# Designing a nanobody against a Paenibacillus DUF3006 protein

The target was a DUF3006 domain-containing protein from Paenibacillus.

Target sequence: MRKGIIDRIEGEYAVIEFDGKTEDVLRSELPAEVKAGDTLVFGEGKVIIDTEATASRKEEIDSLMDELFEE

Starting nanobody, numbered sequentially along the chain: QVQLQESGGGLVMTGGSLRLSCAVSGRISSNTAMAWFRQAPGKEREFVSGMRWSDDKTYSADSVKDRFTISRDKTKNTVYLQMNSLKPEDTAVYYCAALGFHFLLSLDGIRIKYYWGQGTQVTVSS

In silico complex, binder last:
Amino acid sequence: MRKGIIDRIEGEYAVIEFDGKTEDVLRSELPAEVKAGDTLVFGEGKVIIDTEATASRKEEIDSLMDELFEE
Amino acid sequence: QVQLQESGGGLVMTGGSLRLSCAVSGRISSNTAMAWFRQAPGKEREFVSGMRWSDDKTYSADSVKDRFTISRDKTKNTVYLQMNSLKPEDTAVYYCAALGFHFLLSLDGIRIKYYWGQGTQVTVSS
Repeated sequence: MRKGIIDRIEGEYAVIEFDGKTEDVLRSELPAEVKAGDTLVFGEGKVIIDTEATASRKEEIDSLMDELFEE
Repeated sequence: QVQLQESGGGLVMTGGSLRLSCAVSGRISSNTAMAWFRQAPGKEREFVSGMRWSDDKTYSADSVKDRFTISRDKTKNTVYLQMNSLKPEDTAVYYCAALGFHFLLSLDGIRIKYYWGQGTQVTVSS
């Protein structure tokens, strides 16, 4: 199983970060509702959005931003 | 890749105002913070004001929070710093920065990538 995070959507491709490196993946190979910031799980010929991981990682990032810019 | 270009610096009298602009080339993700830093001669670069890209939450250093306002123009991909009631101690090179937050799945952790502009000089005279 392989996990990635969507950095951005560009036309027919999604730019997905895997372990700090990006790959272009056709949007037609992804769930139709994908958007930037989504965590995806690839496995067994399927791609799903991990909504719990997506929300958890966003929370961690927001907390780090608060820590960096506030007391 | 993100490239940043500051403009709007210059010489201004104490009590005056300036508006700095930061033009952003490239795409900015929701996991980005945009920020202004400044560096006076002989001092370390210090945080001035920042904005979380996803929801526009803003942050400001205590020394400037009542005088400086960060904002953006969503249609122009541009970030601004409105600087009011300027004081001589505000004299510095002002840098626009983009902080890209990247979750490294293999390490279960977050890495921050800093992108810096070239800086714009602000000089506040008595």

All structures and binding effects here were predictions from scoring modelled complexes, not measurements.

## CDR3 and CDR1 along the helical face

The first candidate combined L99F, F103W and I110N in CDR3 and was predicted to bind worse than the starting nanobody, which remained the parent sequence. Originally, Leu99 lay against target Phe69, Phe103 against target Ile5 and Arg57, and Ile110 against target Glu60, Ile61 and Leu64. The variant could not be placed reliably. Larger rings may have crowded the fit, or a polar Asn may have suited the hydrophobic helix face poorly.

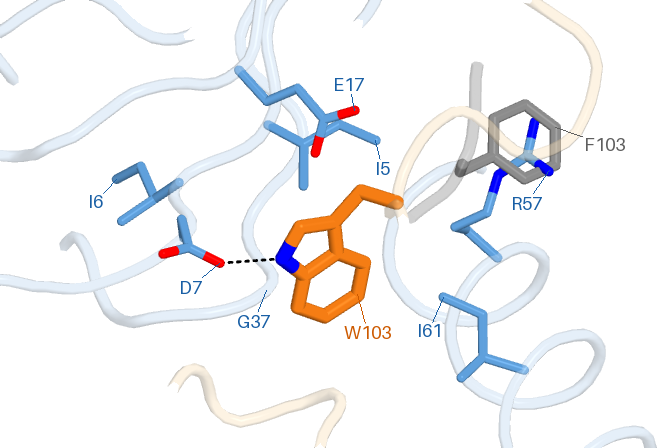
F103W near target Ile5, Arg57 and Ile61, with the old side chain gray, the new one orange and target residues blue. Each close-up shows one of several predicted models, with close polar atoms joined by dashes; the description keeps to bonds found in a majority of the models.

A33Y, F103E and L104R together were also expected to hurt, and were dropped. In CDR1, Ala33 had touched target Met65 and Phe69, while CDR3's Leu104 only grazed target Asp19 and Gly20. No dependable complex emerged. Putting a carboxylate where Phe103 had covered target Ile5 was one plausible cost.

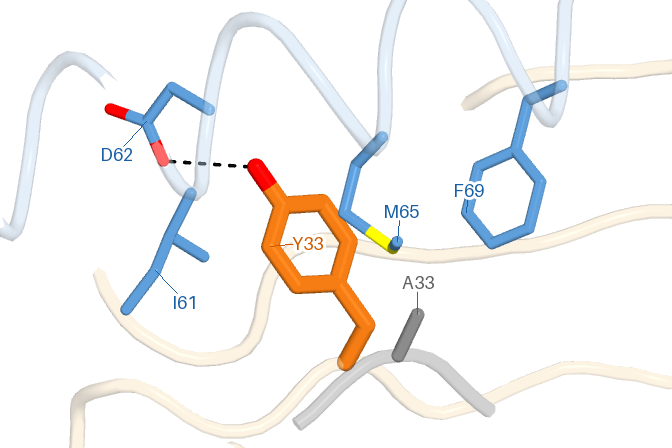
A33Y beside target Ile61, Asp62, Met65 and Phe69.

Pairing A33F with G100R gave a candidate inferior by the score, so the parent sequence stayed. The changes enlarged both the Ala facing target Met65 and Phe69 and a CDR3 Gly with no consistent contact. The binding arrangement was uncertain, leaving no contacts to explain the result.

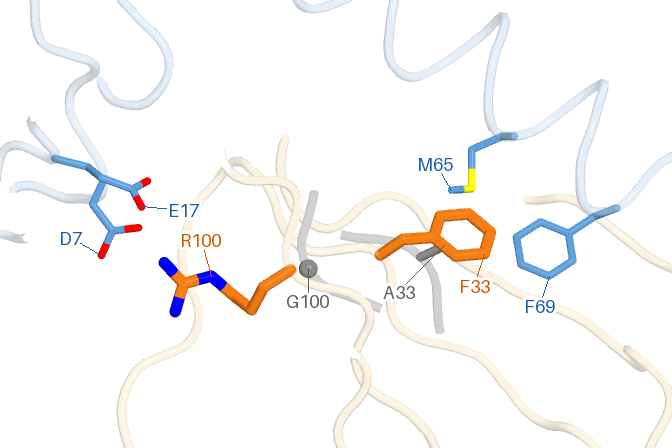
A33F and G100R with target Asp7, Glu17, Met65 and Phe69.

D108N alone left predicted binding about the same and was not kept. Neither Asp nor Asn at this CDR3 position held a stable contact, so removing the charge apparently mattered little in this setting.

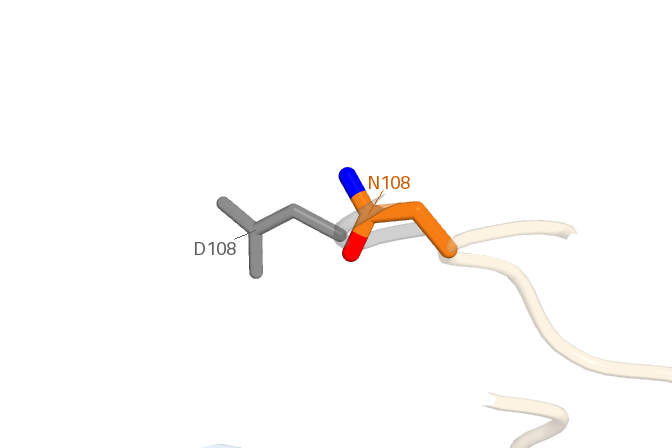
D108N, with no target residue close enough to draw.

The CDR1 changes S29D, S30D and A33F were predicted to strengthen binding, and this candidate became the parent sequence. Ser29 had skimmed target Asp7, whereas Asp29 rested on target Ala36. Position 30 shifted its light contact from target Ala36 to Lys58, a reasonable neighbor for an acid. Phe33 kept Ala's partners, target Met65 and Phe69, offering them more nonpolar surface.

Elsewhere, binder Leu104 settled against target Glu17, and Leu105 formed a backbone hydrogen bond to it. Binder Arg27 and Ile112 lost their packing against target Arg8 and Leu64, respectively. Since A33F had also appeared in a rejected candidate, its value may have depended on the accompanying changes.

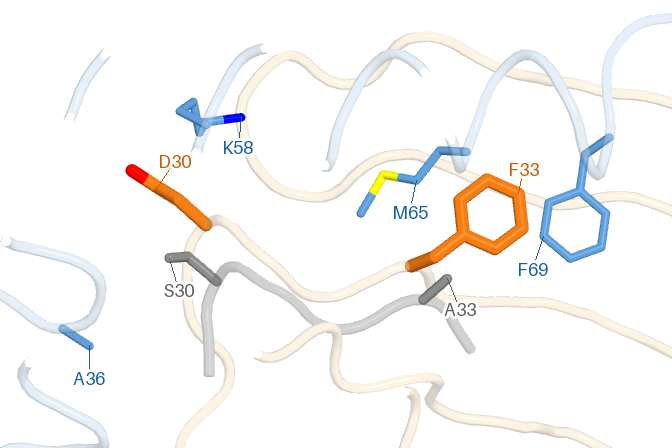
A33F and S30D with target Ala36, Lys58, Met65 and Phe69.

## Around target Arg57, Lys58 and Ile61

With G100R and F103P, the nanobody was more likely to bind, by the model, and both were carried forward. Unlike Gly, Arg100 reached the target, though only brushing Asp7, Arg8 and Ala36. Pro103 kept Phe's contacts with target Ile5 and Arg57 and added Ile61. Binder Leu104 and Gly109 gained backbone hydrogen bonds to target Arg57, and CDR2's Arg52 bonded to the backbone of target Asp62. Leu104 lost its packing on target Glu17.

Proline is compact and restricts the backbone, so it may have shaped CDR3 in a way that Phe, Trp and Glu did not. Neither change was tested alone, however.

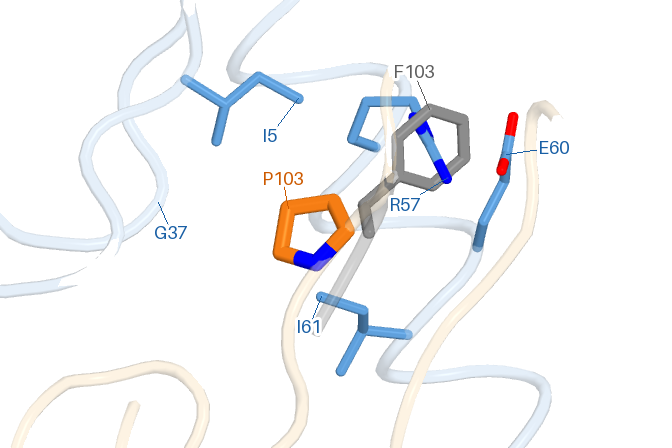
F103P among target Ile5, Gly37, Arg57, Glu60 and Ile61.

N31L plus G109L was predicted to bind far worse and was discarded. In the parent sequence, CDR1's Asn31 sat against target Ile61, and Gly109 made its backbone bond to target Arg57. The variant had no trustworthy placement. Leu might look like a natural partner for Ile, but its branched shape could have fitted poorly, as could any added bulk at 109.

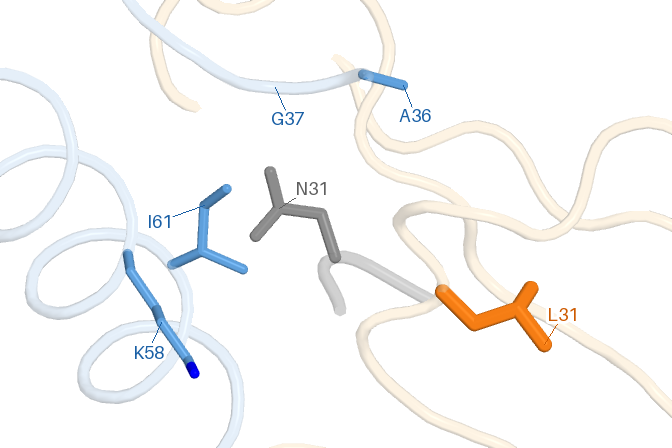
N31L near target Ala36, Gly37, Lys58 and Ile61.

The candidate carrying D30G and N31S was much less likely to bind, by the model, and was rejected too. Asp30 had by then acquired a backbone hydrogen bond to target Lys58, next to Asn31's contact with target Ile61. Again the complex was uncertain. A flexible Gly and a shorter Ser may have loosened this stretch of CDR1.

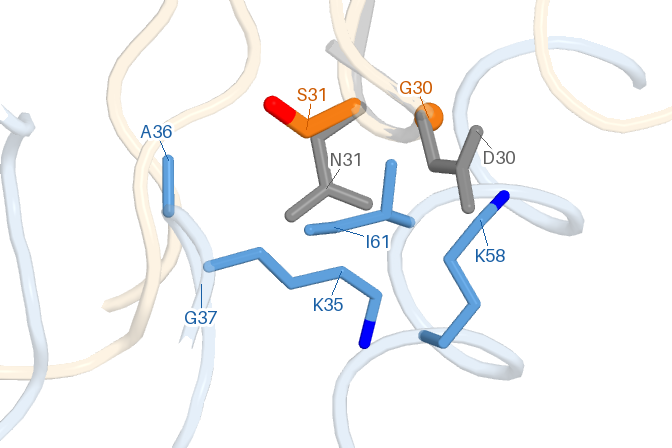
N31S and D30G, with the variant overlaid on the parent's pose, near target Ala36, Lys58 and Ile61.

S106A with D108N was superior by the score and became the parent sequence. In CDR3, Ser106 had lightly touched target Asp19, while Ala106 lightly touched Glu17. Asp108 had come to form a salt bridge with target Arg57, but also sat near the like charge of target Glu60. Asn108 made a backbone hydrogen bond to Arg57 instead, and binder Leu105 gained packing against target Glu17.

Relief of repulsion may have outweighed the lost salt bridge. That would fit D108N having been neutral when the position made no stable contact, although S106A could also have supplied the gain.

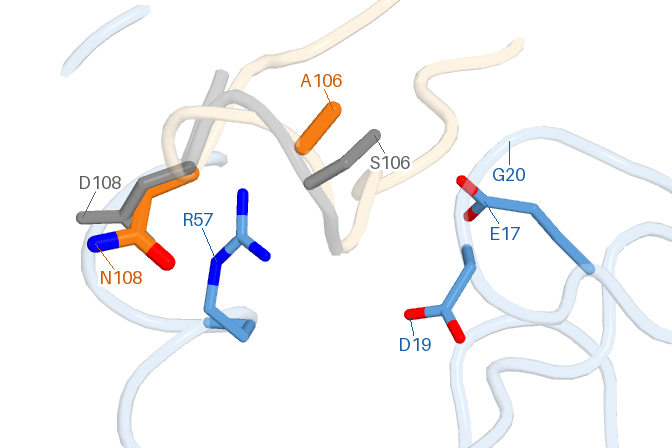
D108N and S106A with target Glu17, Asp19, Gly20 and Arg57.

G109K on its own was predicted to weaken binding sharply and was not adopted. The backbone bond to target Arg57 survived, but binder Pro103 lost contact with target Gly37, and Leu105 came away from target Glu17 and Phe18. Gly permits backbone angles that other residues disfavor, so adding a side chain may have distorted the loop, a reading that also fitted G109L.

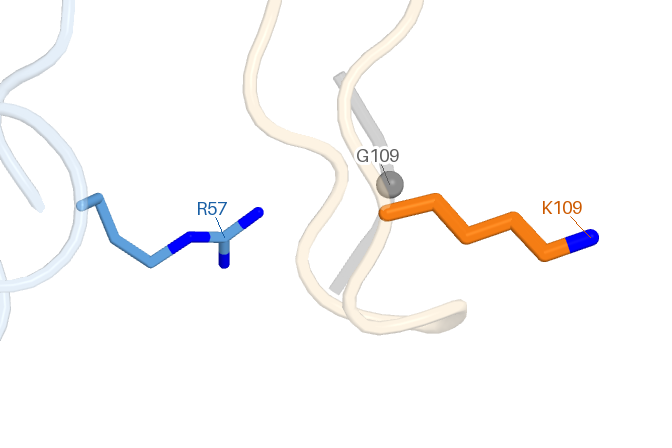
G109K beside target Arg57.

The single change N31I was expected to hurt badly, so Asn stayed. Where Asn31 had packed against target Ile61, the new Ile found no lasting contact. CDR2 also lost the salt bridge from Arg52 to target Asp66 and the hydrogen bond from Ser54 to target Lys58. This suggested that Asn31 helped seat the neighboring loop, and that hydrophobicity was no substitute for its particular shape and polarity.

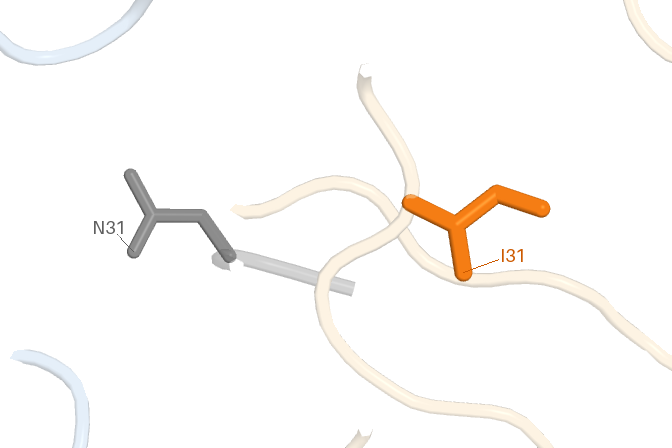
N31I, with the old binder overlaid on the new pose and no target residue near enough to draw.

Combining T32I, G109D and I112E produced a candidate far inferior by the score, which was set aside. CDR1's Thr32 had just reached target Met65, Gly109 had bonded to target Arg57, and CDR3's Ile112 had skirted target Leu64 and Leu68. No reliable arrangement was found. Losing Gly109 and bringing an acid toward two leucines were both possible liabilities.

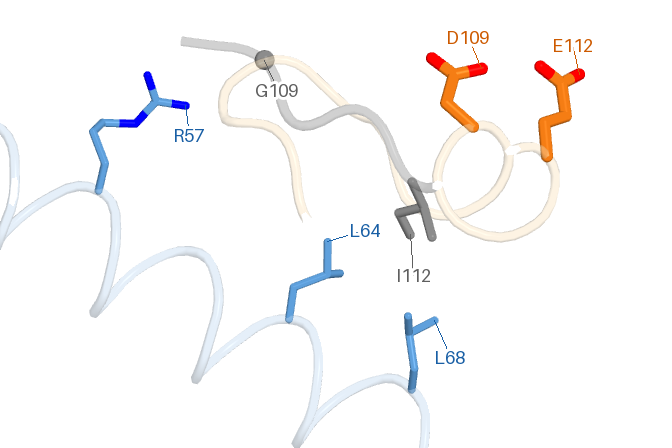
G109D and I112E, with the variant overlaid on the parent's pose, near target Arg57, Leu64 and Leu68.

## The target's strands and the CDR2 edge

D55N with L104R was predicted to bind worse, leaving the parent sequence unchanged. Position 55 in CDR2 had no consistent contact as either residue. Arg104 kept Leu's backbone bond to target Arg57 and added packing and a salt bridge with target Glu17. However, binder Leu105 lost its backbone bond to that same Glu17, and Ser54 lost its bond to target Lys58. The new charge pair may have come at the expense of the existing fit.

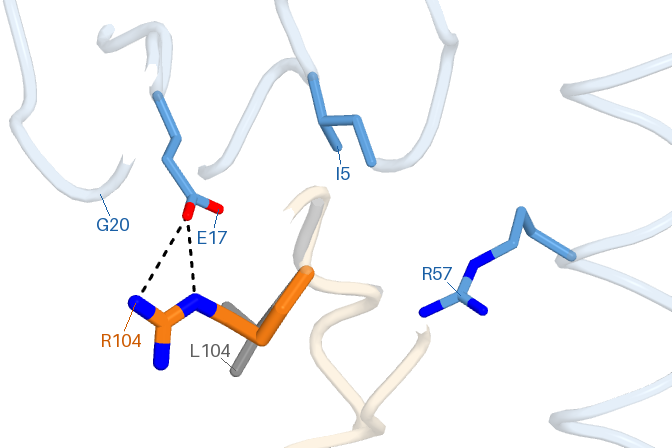
L104R among target Ile5, Glu17, Gly20 and Arg57.

H102V alone was predicted to bind better and was kept. In CDR3, His102 had hydrogen-bonded to the backbone of target Asp7, which Val102 merely grazed. Binder Arg100 took over that bond, Leu104 regained packing against target Glu17, and Leu105 traded packing on target Glu17 and Phe18 for Asp19. The smaller Val probably allowed its neighbors to settle more favorably.

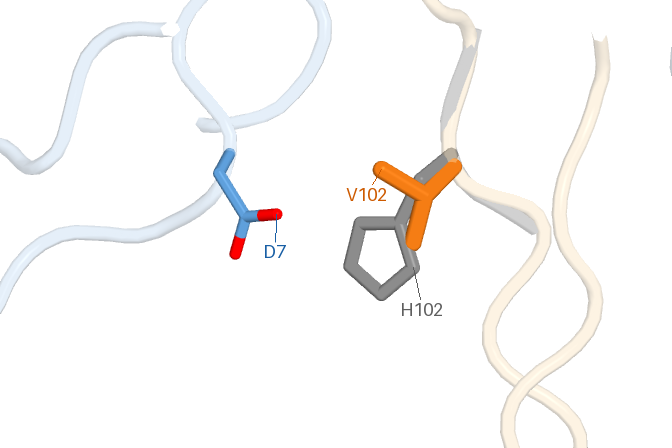
H102V next to target Asp7.

N31Y together with S54G was expected to weaken binding greatly and went no further. The changes replaced the Asn against target Ile61 with a large ring and removed the Ser hydroxyl, the likely partner of target Lys58. The model gave no credible complex, so their effects could not be separated, but the result matched the other replacements of Asn31.

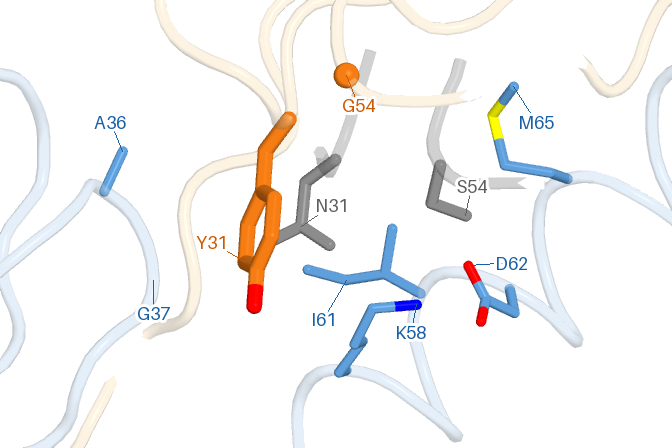
N31Y and S54G near target Ala36, Lys58, Ile61 and Asp62.

A candidate with D29E, L105A and I110V was far less likely to bind, by the model, and was not retained. Glu29 kept Asp's contact with target Ala36. Ala105 preserved the backbone bond to target Glu17 but gave up Leu's packing across target Lys3, Gly4, Ile5 and Asp19. Val110 still touched target Ile61 and Leu64 but no longer Glu60.

Binder Asn31 also lost target Ile61, while Arg52 and Ser54 lost their hydrogen bonds to the target's Asp62 backbone and Lys58, respectively. Trimming the two aliphatic side chains plausibly removed support for the wider interface.

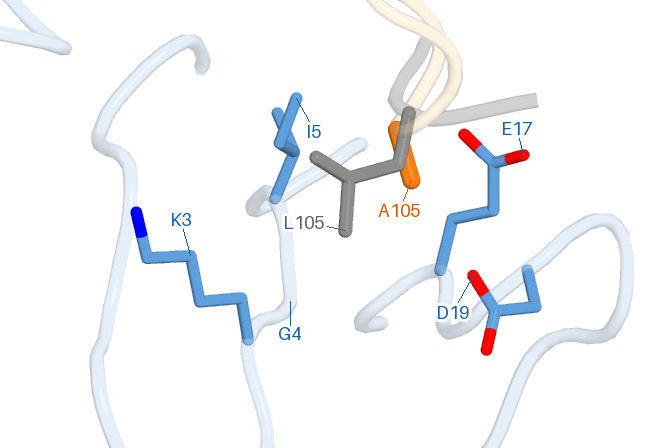
L105A against target Lys3, Gly4, Ile5, Glu17 and Asp19.

## What the predictions favored

The best design carried S29D, S30D, A33F, G100R, H102V, F103P, S106A and D108N. It was predicted to bind far better than the starting nanobody, with a confidently modelled interface.

Final sequence: QVQLQESGGGLVMTGGSLRLSCAVSGRIDDNTFMAWFRQAPGKEREFVSGMRWSDDKTYSADSVKDRFTISRDKTKNTVYLQMNSLKPEDTAVYYCAALRFVPLLALNGIRIKYYWGQGTQVTVSS

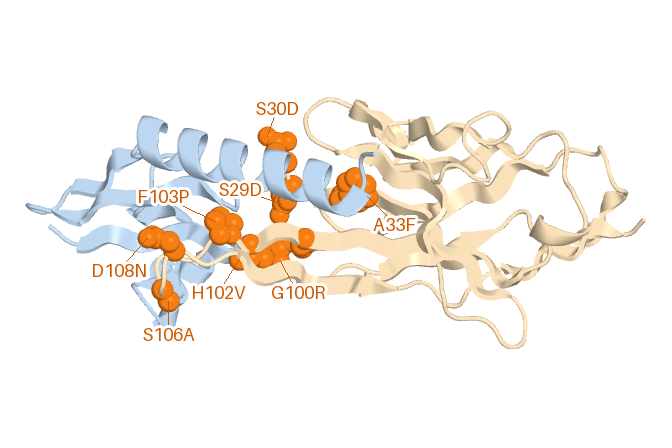
The whole final complex, with the target pale blue, the binder pale orange and side chains differing from the start as orange spheres.

The predictions favored hydrophobic cover for the target's helical face of Ile61, Leu64, Met65, Leu68 and Phe69, supplied by binder Phe33, Phe47, Leu99, Phe101 and Ile110. Beside it, they favored polar partners: binder Arg52, Lys57 and Tyr59 for target Asp66, and Ser54 for target Lys58. Several of these positions were never varied, so their importance was inferred from contacts alone.

Across the target's strands and Arg57, the preferred CDR3 had compact residues at 102 and 103, a full-length Leu105 over target Lys3, Gly4 and Ile5, and a neutral residue at 108. Backbone hydrogen bonds tied this loop to target Asp7, Glu17 and Arg57.

The clearest things to avoid were replacing binder Asn31 or Gly109, each of which was predicted to be very costly even as a single change. With less certainty, the predictions also argued against shortening Leu105 or Ile110, putting polar residues against the target's hydrophobic face, and adding a salt bridge at the price of established hydrogen bonds.